Scientist: The target is a universal stress protein from Aeromonadaceae: MFKEILLPLDFEHQDLYAQVVESALRLCHPEGRIHLLYVNPSRVHHAAAPFYSEELLKKQDQAIRDRLEEFMQHHIPAEHRGRLETRHGVVYDTILARAKKLAVNLIIMPASRPGAETYLLGSNSSKVVRHADCAVLVVR
The starting nanobody, numbered sequentially, is: QLQLVESGGGLVQAGGSMRLSCAASRNIVADLIGWHRQAPGKQRELVAKIGLPVTEYADSVKGRFTISRDNTKNTVYLQMNSLKVEDTAVYYCAAQSIFSGPKYWGQGTQVTVSS

Folding the sequences together gives this model.
């Protein structure tokens, strides 16, 4: 049983999050906490970013936080609610950094994007599996 | 609670163009928005979807259809070019939170492509 679990969420694996949550709740220690993290890769990877106003970006950040809060309230029992965090940055790197900072002992991630022709891990989950200092569960 | 209203459907000749609109009752900047279609006797299928960094299209519409959004109007568009008779269907707008949650559907708009 794990006392500190990290769920890095993204919107490319939406259909898998019921299974991710189920796994987290089955593996969570009775006194354990489930932390939610969204990493927005936006400005780091987009050459057209200069067309995005600061006001639109703030509105997007707030909307993302509101949706993440809704996810927490719908899926995570109150006694298991940990931290709810949003960050901007390189996705796998930020996941690893937050897992270390929060002293997480399990990361649960989806394996691949819906509709992918190969059964290989996505680039972020592959890098997290290779570099994490804790257990990583990959959900298919 | 999210309400979606589609508009822009109708009759068009093959080879023509049409733009569908989906107006949302609240901001949709952190939602996954998609267009689905259902032809008579067929299952509803995804046509296109737009999210924060990702835009996806069904193979049958790639290069012909474009999904876009105007966040200031809480509206998503489907620009349909080079229409074919097999594009005839009821087109539905759908929305869901980017992290999971209930899926919301519009009432649908008919698109009919005549030869």
């Amino acid at each position: 049983m794990f006392k500190e679990i990290l769920l890095p969420l993204d919107f490319e694996h939406q259909d898998l999050y019921a299974q991710v949550v189920e796994s987290a709740l089955r593996l969570c220690h009775p006194e354990g906490r489930i932390h939610l993290l969204y990493v927005n890769p936006s400005r780091v990877h987009h050459a057209a970013a200069p067309f995005y106003s600061e006001e639109l970006l703030k509105k997007q950040d707030q909307a993302i936080r509101d949706r993440l809060e809704e996810f927490m309230q719908h899926h995570i029992p109150a006694e298991h609610r940990g931290r709810l965090e949003t960050r901007h940055g390189v996705v796998y790197d930020t996941i690893l950094a937050r897992a270390k900072k929060l002293a997480v002992n399990l990361i649960i991630m989806p394996a691949s994007r819906p509709g992918a022709e190969t059964y290989l891990l996505g680039s972020n989950s592959s890098k997290v599996v290779r570099h994490a200092d804790c257990a990583v569960l990959v959900v298919r | 609670q999210l309400q979606l209203v589609e508009s822009g459907g109708g009759l068009v000749q093959a080879g023509g163009s049409m733009r569908l609109s989906c107006a949302a009752s609240r901001n949709i900047v952190a939602d996954l928005i998609g267009w689905h279609r259902q032809a008579p006797g067929k299952q509803r299928e995804l046509v296109a979807k737009i999210g924060l960094p990702v835009t996806e299209y069904a193979d049958s519409v790639k290069g012909r259809f474009t999904i876009s959004r105007d966040n200031t109007k809480n509206t998503v568009y489907l620009q349909m070019n080079s229409l074919k008779v097999e594009d005839t269907a009821v087109y539905y707008c759908a929305a869901q939170s980017i992290f999971s949650g209930p899926k919301y559907w519009g009432q649908g708009t008919q698109v009919t492509v005549s030869s």

Colleague: Every binding outcome here is computed from a predicted structure, and neither is measured.

Scientist: What does S97R do in the binder's CDR3?

Colleague: It is expected to hurt. Neither this variant nor the start has a reliable pose, so contacts cannot say why.

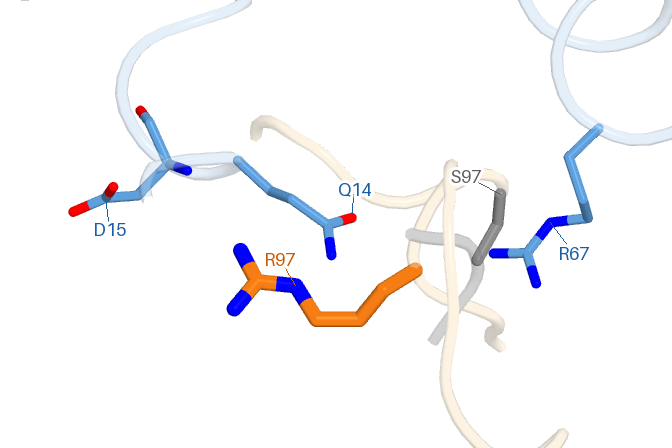
S97R with target Q14, D15 and R67; close-ups show the old side chain gray, the new one orange and target residues blue. Here and below, any dashes link polar atoms that lie close in one sampled model; the discussion ignores those that don't recur across predictions.

Scientist: And A30V in CDR1?

Colleague: Predicted affinity is about the same, and the binder's placement is still uncertain. The start remains the running best.

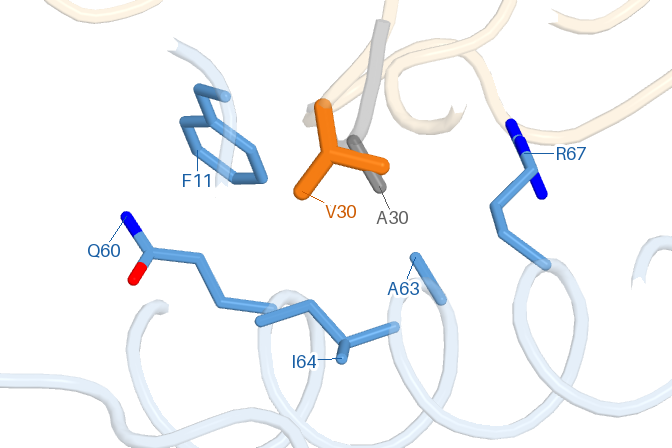
A30V with target F11, Q60, A63, I64 and R67.

Scientist: What about N27E and D31E in CDR1, together with S97E?

Colleague: This variant is predicted to bind more tightly and becomes the running best. It has a defined pose, in which binder E27 forms a salt bridge with target K59, and binder E97 another with target R67. Binder E31 finds no steady partner. Matching those positive helix residues probably helps, though no single mutation can take the credit.

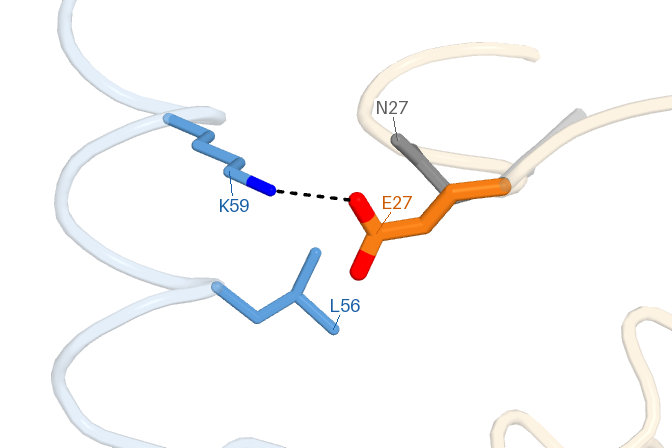
N27E with target L56 and K59, the old binder laid onto the new pose.

Scientist: Suppose we add L52I and P53H in CDR2, with I98Q in CDR3.

Colleague: Predicted affinity falls. Binder residue 52 keeps target F11 and Q60, adding I64 and a backbone hydrogen bond to Y52. Binder residue 53 keeps target P41 but loses H45. Binder Q98 still lies against target F11 and R67, but its polar amide may suit that aromatic ring less than isoleucine does. The effects cannot be separated.

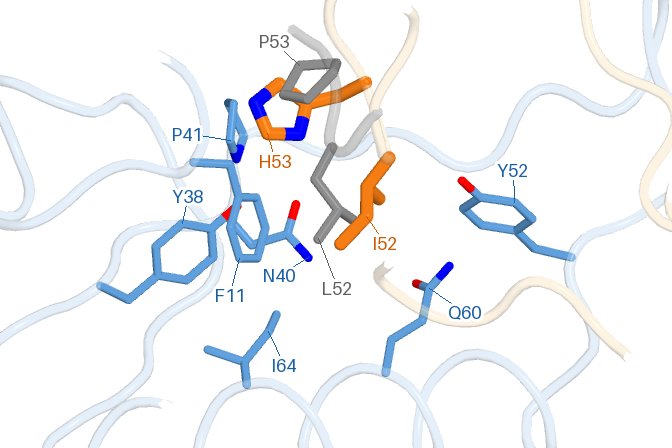
L52I and P53H with target F11, P41, Y52, Q60 and I64.

Scientist: How does Q96V in CDR3 fare?

Colleague: It is expected to make little difference and is not kept. A hydrogen bond to target Q14 gives way to a glancing contact, suggesting that this bond contributes little.

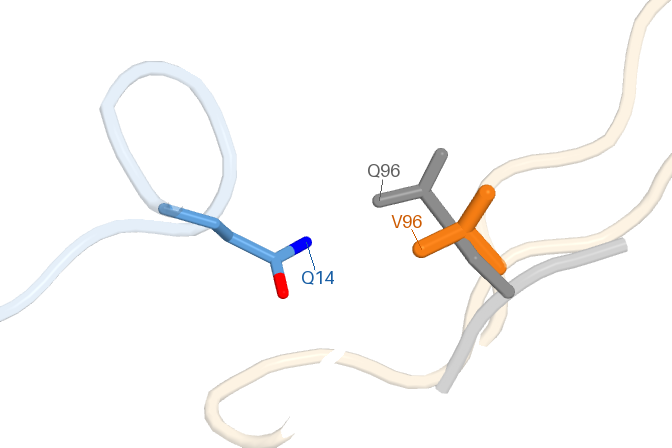
Q96V with target Q14.

Scientist: And G51F in CDR2?

Colleague: It is predicted to stabilize the complex and joins the running best. Glycine has no lasting contact, whereas phenylalanine rests against target F11, Q60 and I64, plausibly covering a largely hydrophobic patch. Binder L52 moves from target F11 and Q60 to L56. Binder V29 and A30 gain target A63, although V29 loses its backbone hydrogen bond to target Q60.

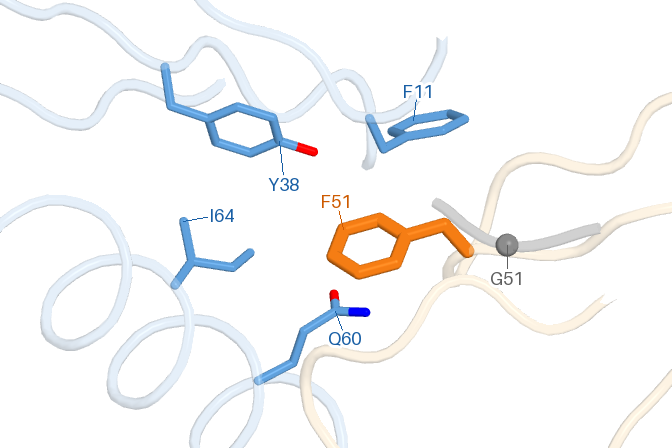
G51F with target F11, Y38, Q60 and I64.

Scientist: What happens with I50M and E56L in CDR2, plus S100D in CDR3?

Colleague: The variant is predicted to bind more weakly. Binder M50 loses a faint contact with target Y52, while E56L removes a like charge near target E12. Binder D100 trades a backbone hydrogen bond to target Q14 for packing on F71 and H75 and a hydrogen bond to H75. Elsewhere, contacts with target L56, L57 and A63 are lost, so the losses may outweigh the gains.

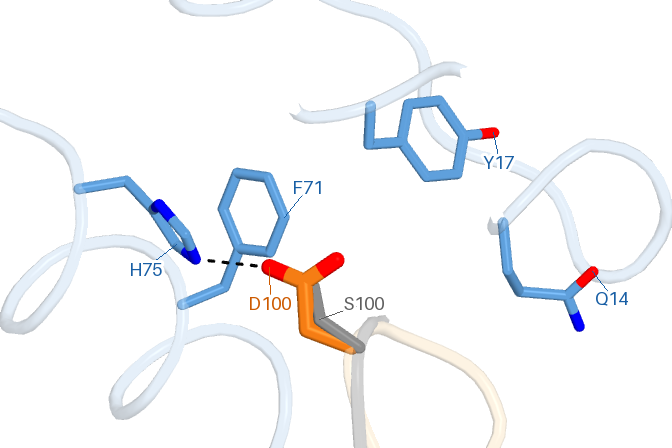
S100D with target Q14, Y17, F71 and H75.

Scientist: How about A30K, V54I and S100K, one in each CDR?

Colleague: Predicted affinity falls sharply. The mutated positions keep their target partners: A63 for 30, F11 and P41 for 54, and Q14 for 100. However, the pose shifts. Despite some new contacts, binder V29 leaves target Q60 and A63, binder L52 leaves target L57, and binder E97 approaches the negative target E70. That rearrangement may be the cost.

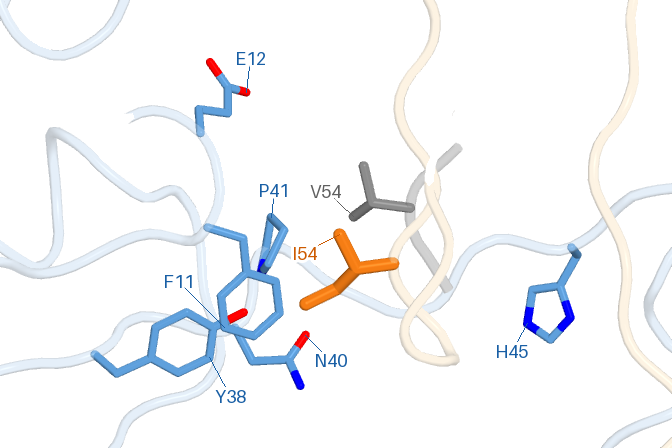
V54I with target F11, E12, Y38, N40, P41 and H45.

Scientist: What does L32V do in CDR1?

Colleague: Predicted binding holds steady, and the running best stays. Either hydrophobic side chain reaches target F11, and the gains and losses elsewhere seem to balance.

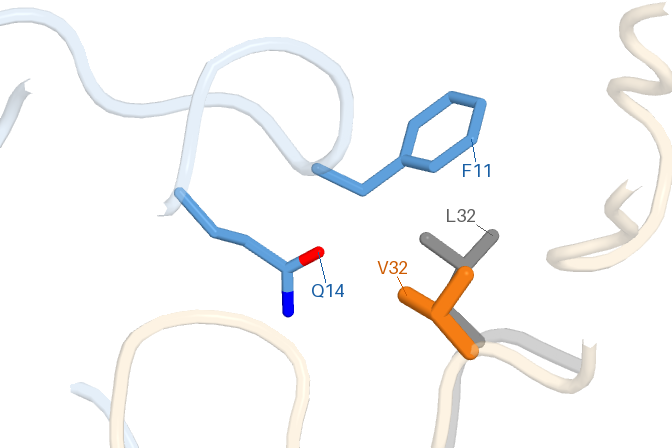
L32V with target F11 and Q14.

Scientist: And I50V in CDR2?

Colleague: It is expected neither to help nor to hurt, and is left out. Isoleucine only grazes target Y52, so there may be little for valine to lose. Binder framework residues R69 and N71 also lose contacts around that target residue, at no apparent cost.

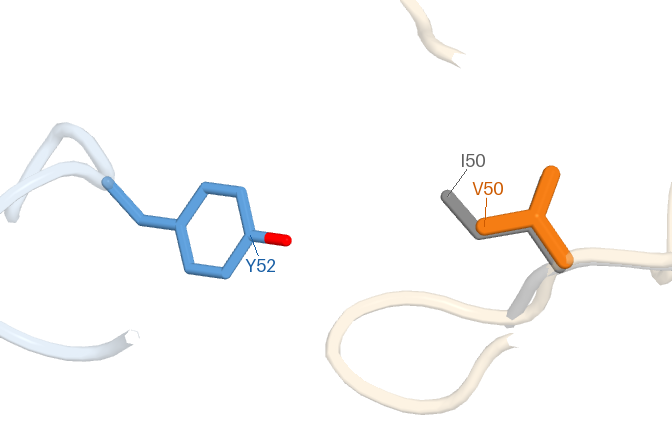
I50V with target Y52.

Scientist: What about F99R in CDR3?

Colleague: It is predicted to destabilize the complex severely. Binder F99 nestles among target L9, D10, Y38, I64, R67, L68 and F71, with a backbone hydrogen bond to Q14. With arginine, no dependable pose remains. A charged group probably fits poorly in this mostly hydrophobic pocket, especially beside target R67.

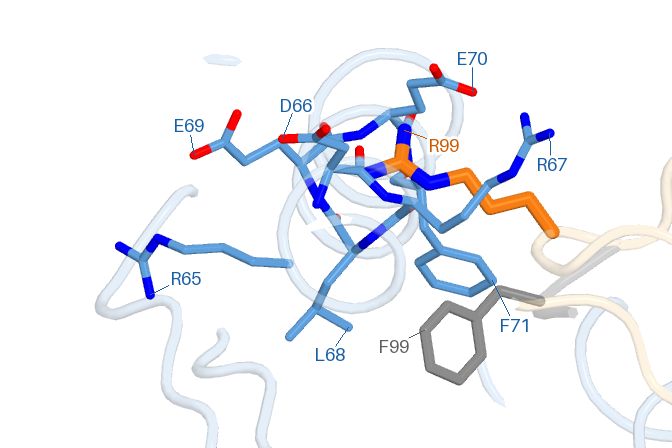
F99R laid onto the earlier design's pose, with target R65 through F71.

Scientist: How does Q96T compare with the running best?

Colleague: Predicted affinity hardly moves, so glutamine stays. Both side chains merely brush target Q14, which fits a peripheral role, although binder L52 loses target L57.

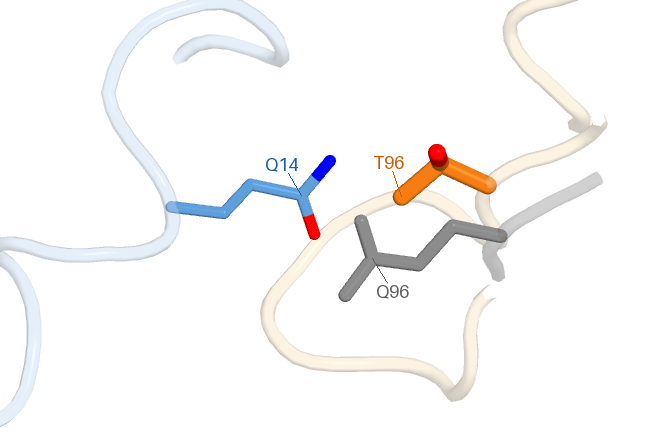
Q96T with target Q14.

Scientist: And E31D, restoring the starting residue in CDR1?

Colleague: Predicted affinity rises, making this the running best. Binder E31 only skims target R67, and D31 has no steady contact, so the benefit seems indirect. Binder V29 gains target L56 and a backbone hydrogen bond to Q60, and binder P53 gains target Y52. Other contacts with target A63, Q60 and P41 disappear, leaving the cause unclear.

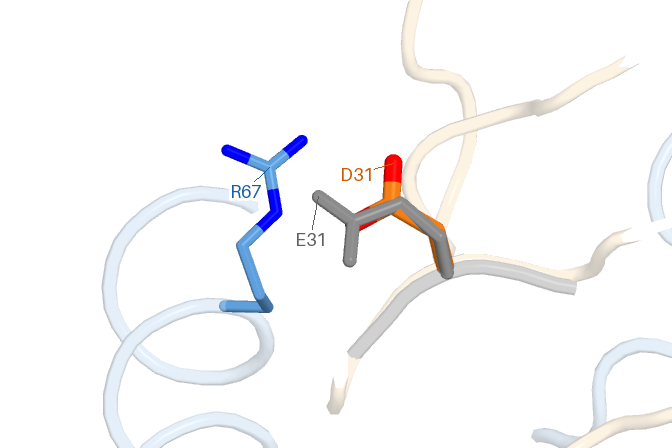
E31D with target R67.

Scientist: What does F51Y do in the binder's CDR2?

Colleague: It is expected to hurt greatly. The ring keeps target F11 and gains a hydrogen bond to E12, but leaves I64. Despite some gains elsewhere, binder L52 loses target L57, and binder R69 loses target Y52. Accommodating the hydroxyl may draw the ring off its hydrophobic seat.

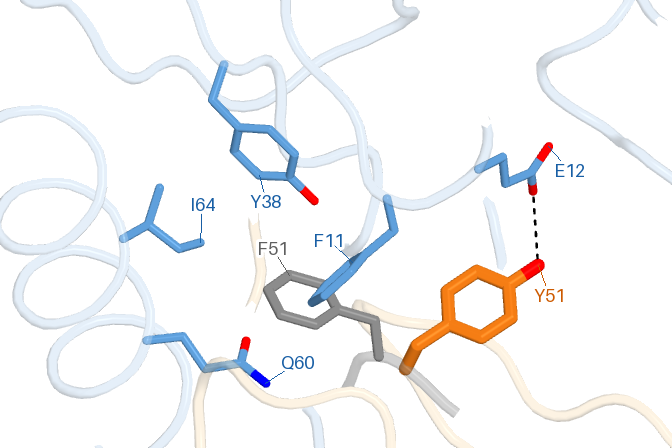
F51Y with target F11, E12, Y38, Q60 and I64.

Scientist: And P53W in the same loop?

Colleague: That variant is predicted to bind far more weakly. Proline sits against target V44 and Y52, whereas tryptophan meets S42, H45 and Y52. Binder L52 loses target L57 and its backbone hydrogen bond to Q60, and binder V29 loses target L56. Extra bulk, or the loss of proline's rigidity, may disturb the loop.

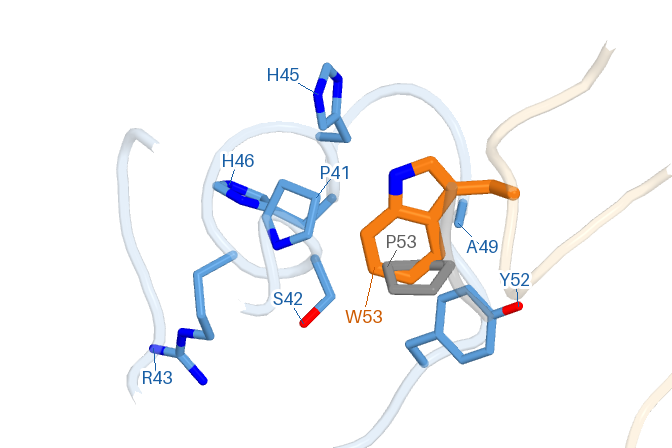
P53W with target P41, S42, H45 and Y52.

Scientist: What about G101S in CDR3?

Colleague: Predicted affinity falls steeply. Neither residue steadily touches the target, so direct contacts do not explain it. Glycine may permit a backbone shape that serine disfavors. Binder P53 and V54 gain target P41, while binder L52 loses target L56 and L57, and binder V29 loses its hydrogen bond to target Q60.

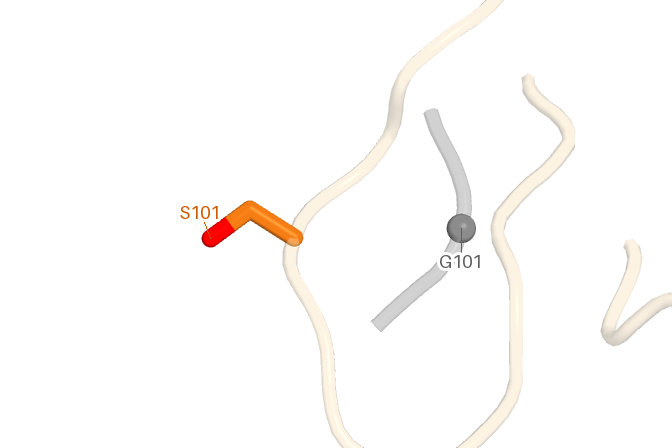
G101S, the old binder laid onto the new pose, with no target residue close enough to draw.

Scientist: Which design is best overall?

Colleague: The one carrying N27E, G51F and S97E. It is predicted to bind far more tightly than the start, with moderate confidence in its interface. Its sequence is: QLQLVESGGGLVQAGGSMRLSCAASREIVADLIGWHRQAPGKQRELVAKIFLPVTEYADSVKGRFTISRDNTKNTVYLQMNSLKVEDTAVYYCAAQEIFSGPKYWGQGTQVTVSS

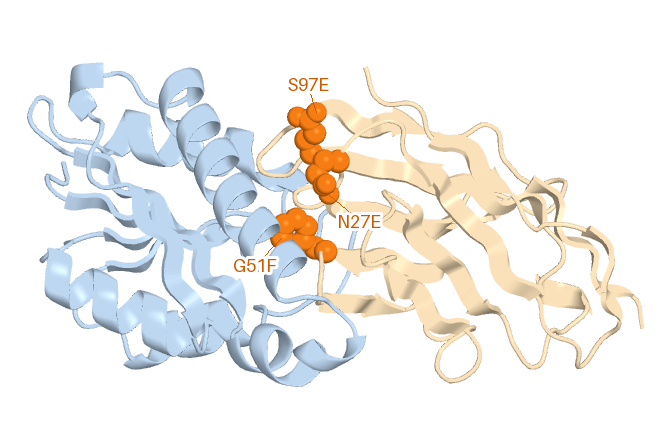
The final complex, target pale blue and binder pale orange, with side chains that differ from the start as orange spheres.

Scientist: So what does this target want from a binder?

Colleague: The predictions favor a hydrophobic center flanked by acidic residues. Binder F99 fills the pocket around target L9, Y38, I64, L68 and F71, while binder F51 and I98 cover target F11 and I64. Glutamates at binder 27 and 97 pair with target K59 and R67. Binder V29 and L52 add aliphatic packing around target L56, and backbone hydrogen bonds reach target Q14 and Q60.

On the binder, the predictions also favor keeping D31, P53 and G101, and tolerate valine at 32, 50 or 96. They disfavor arginine at 97 or 99, tyrosine at 51, tryptophan at 53 and serine at 101. A new hydrogen bond is not expected to be enough when hydrophobic packing is lost with it.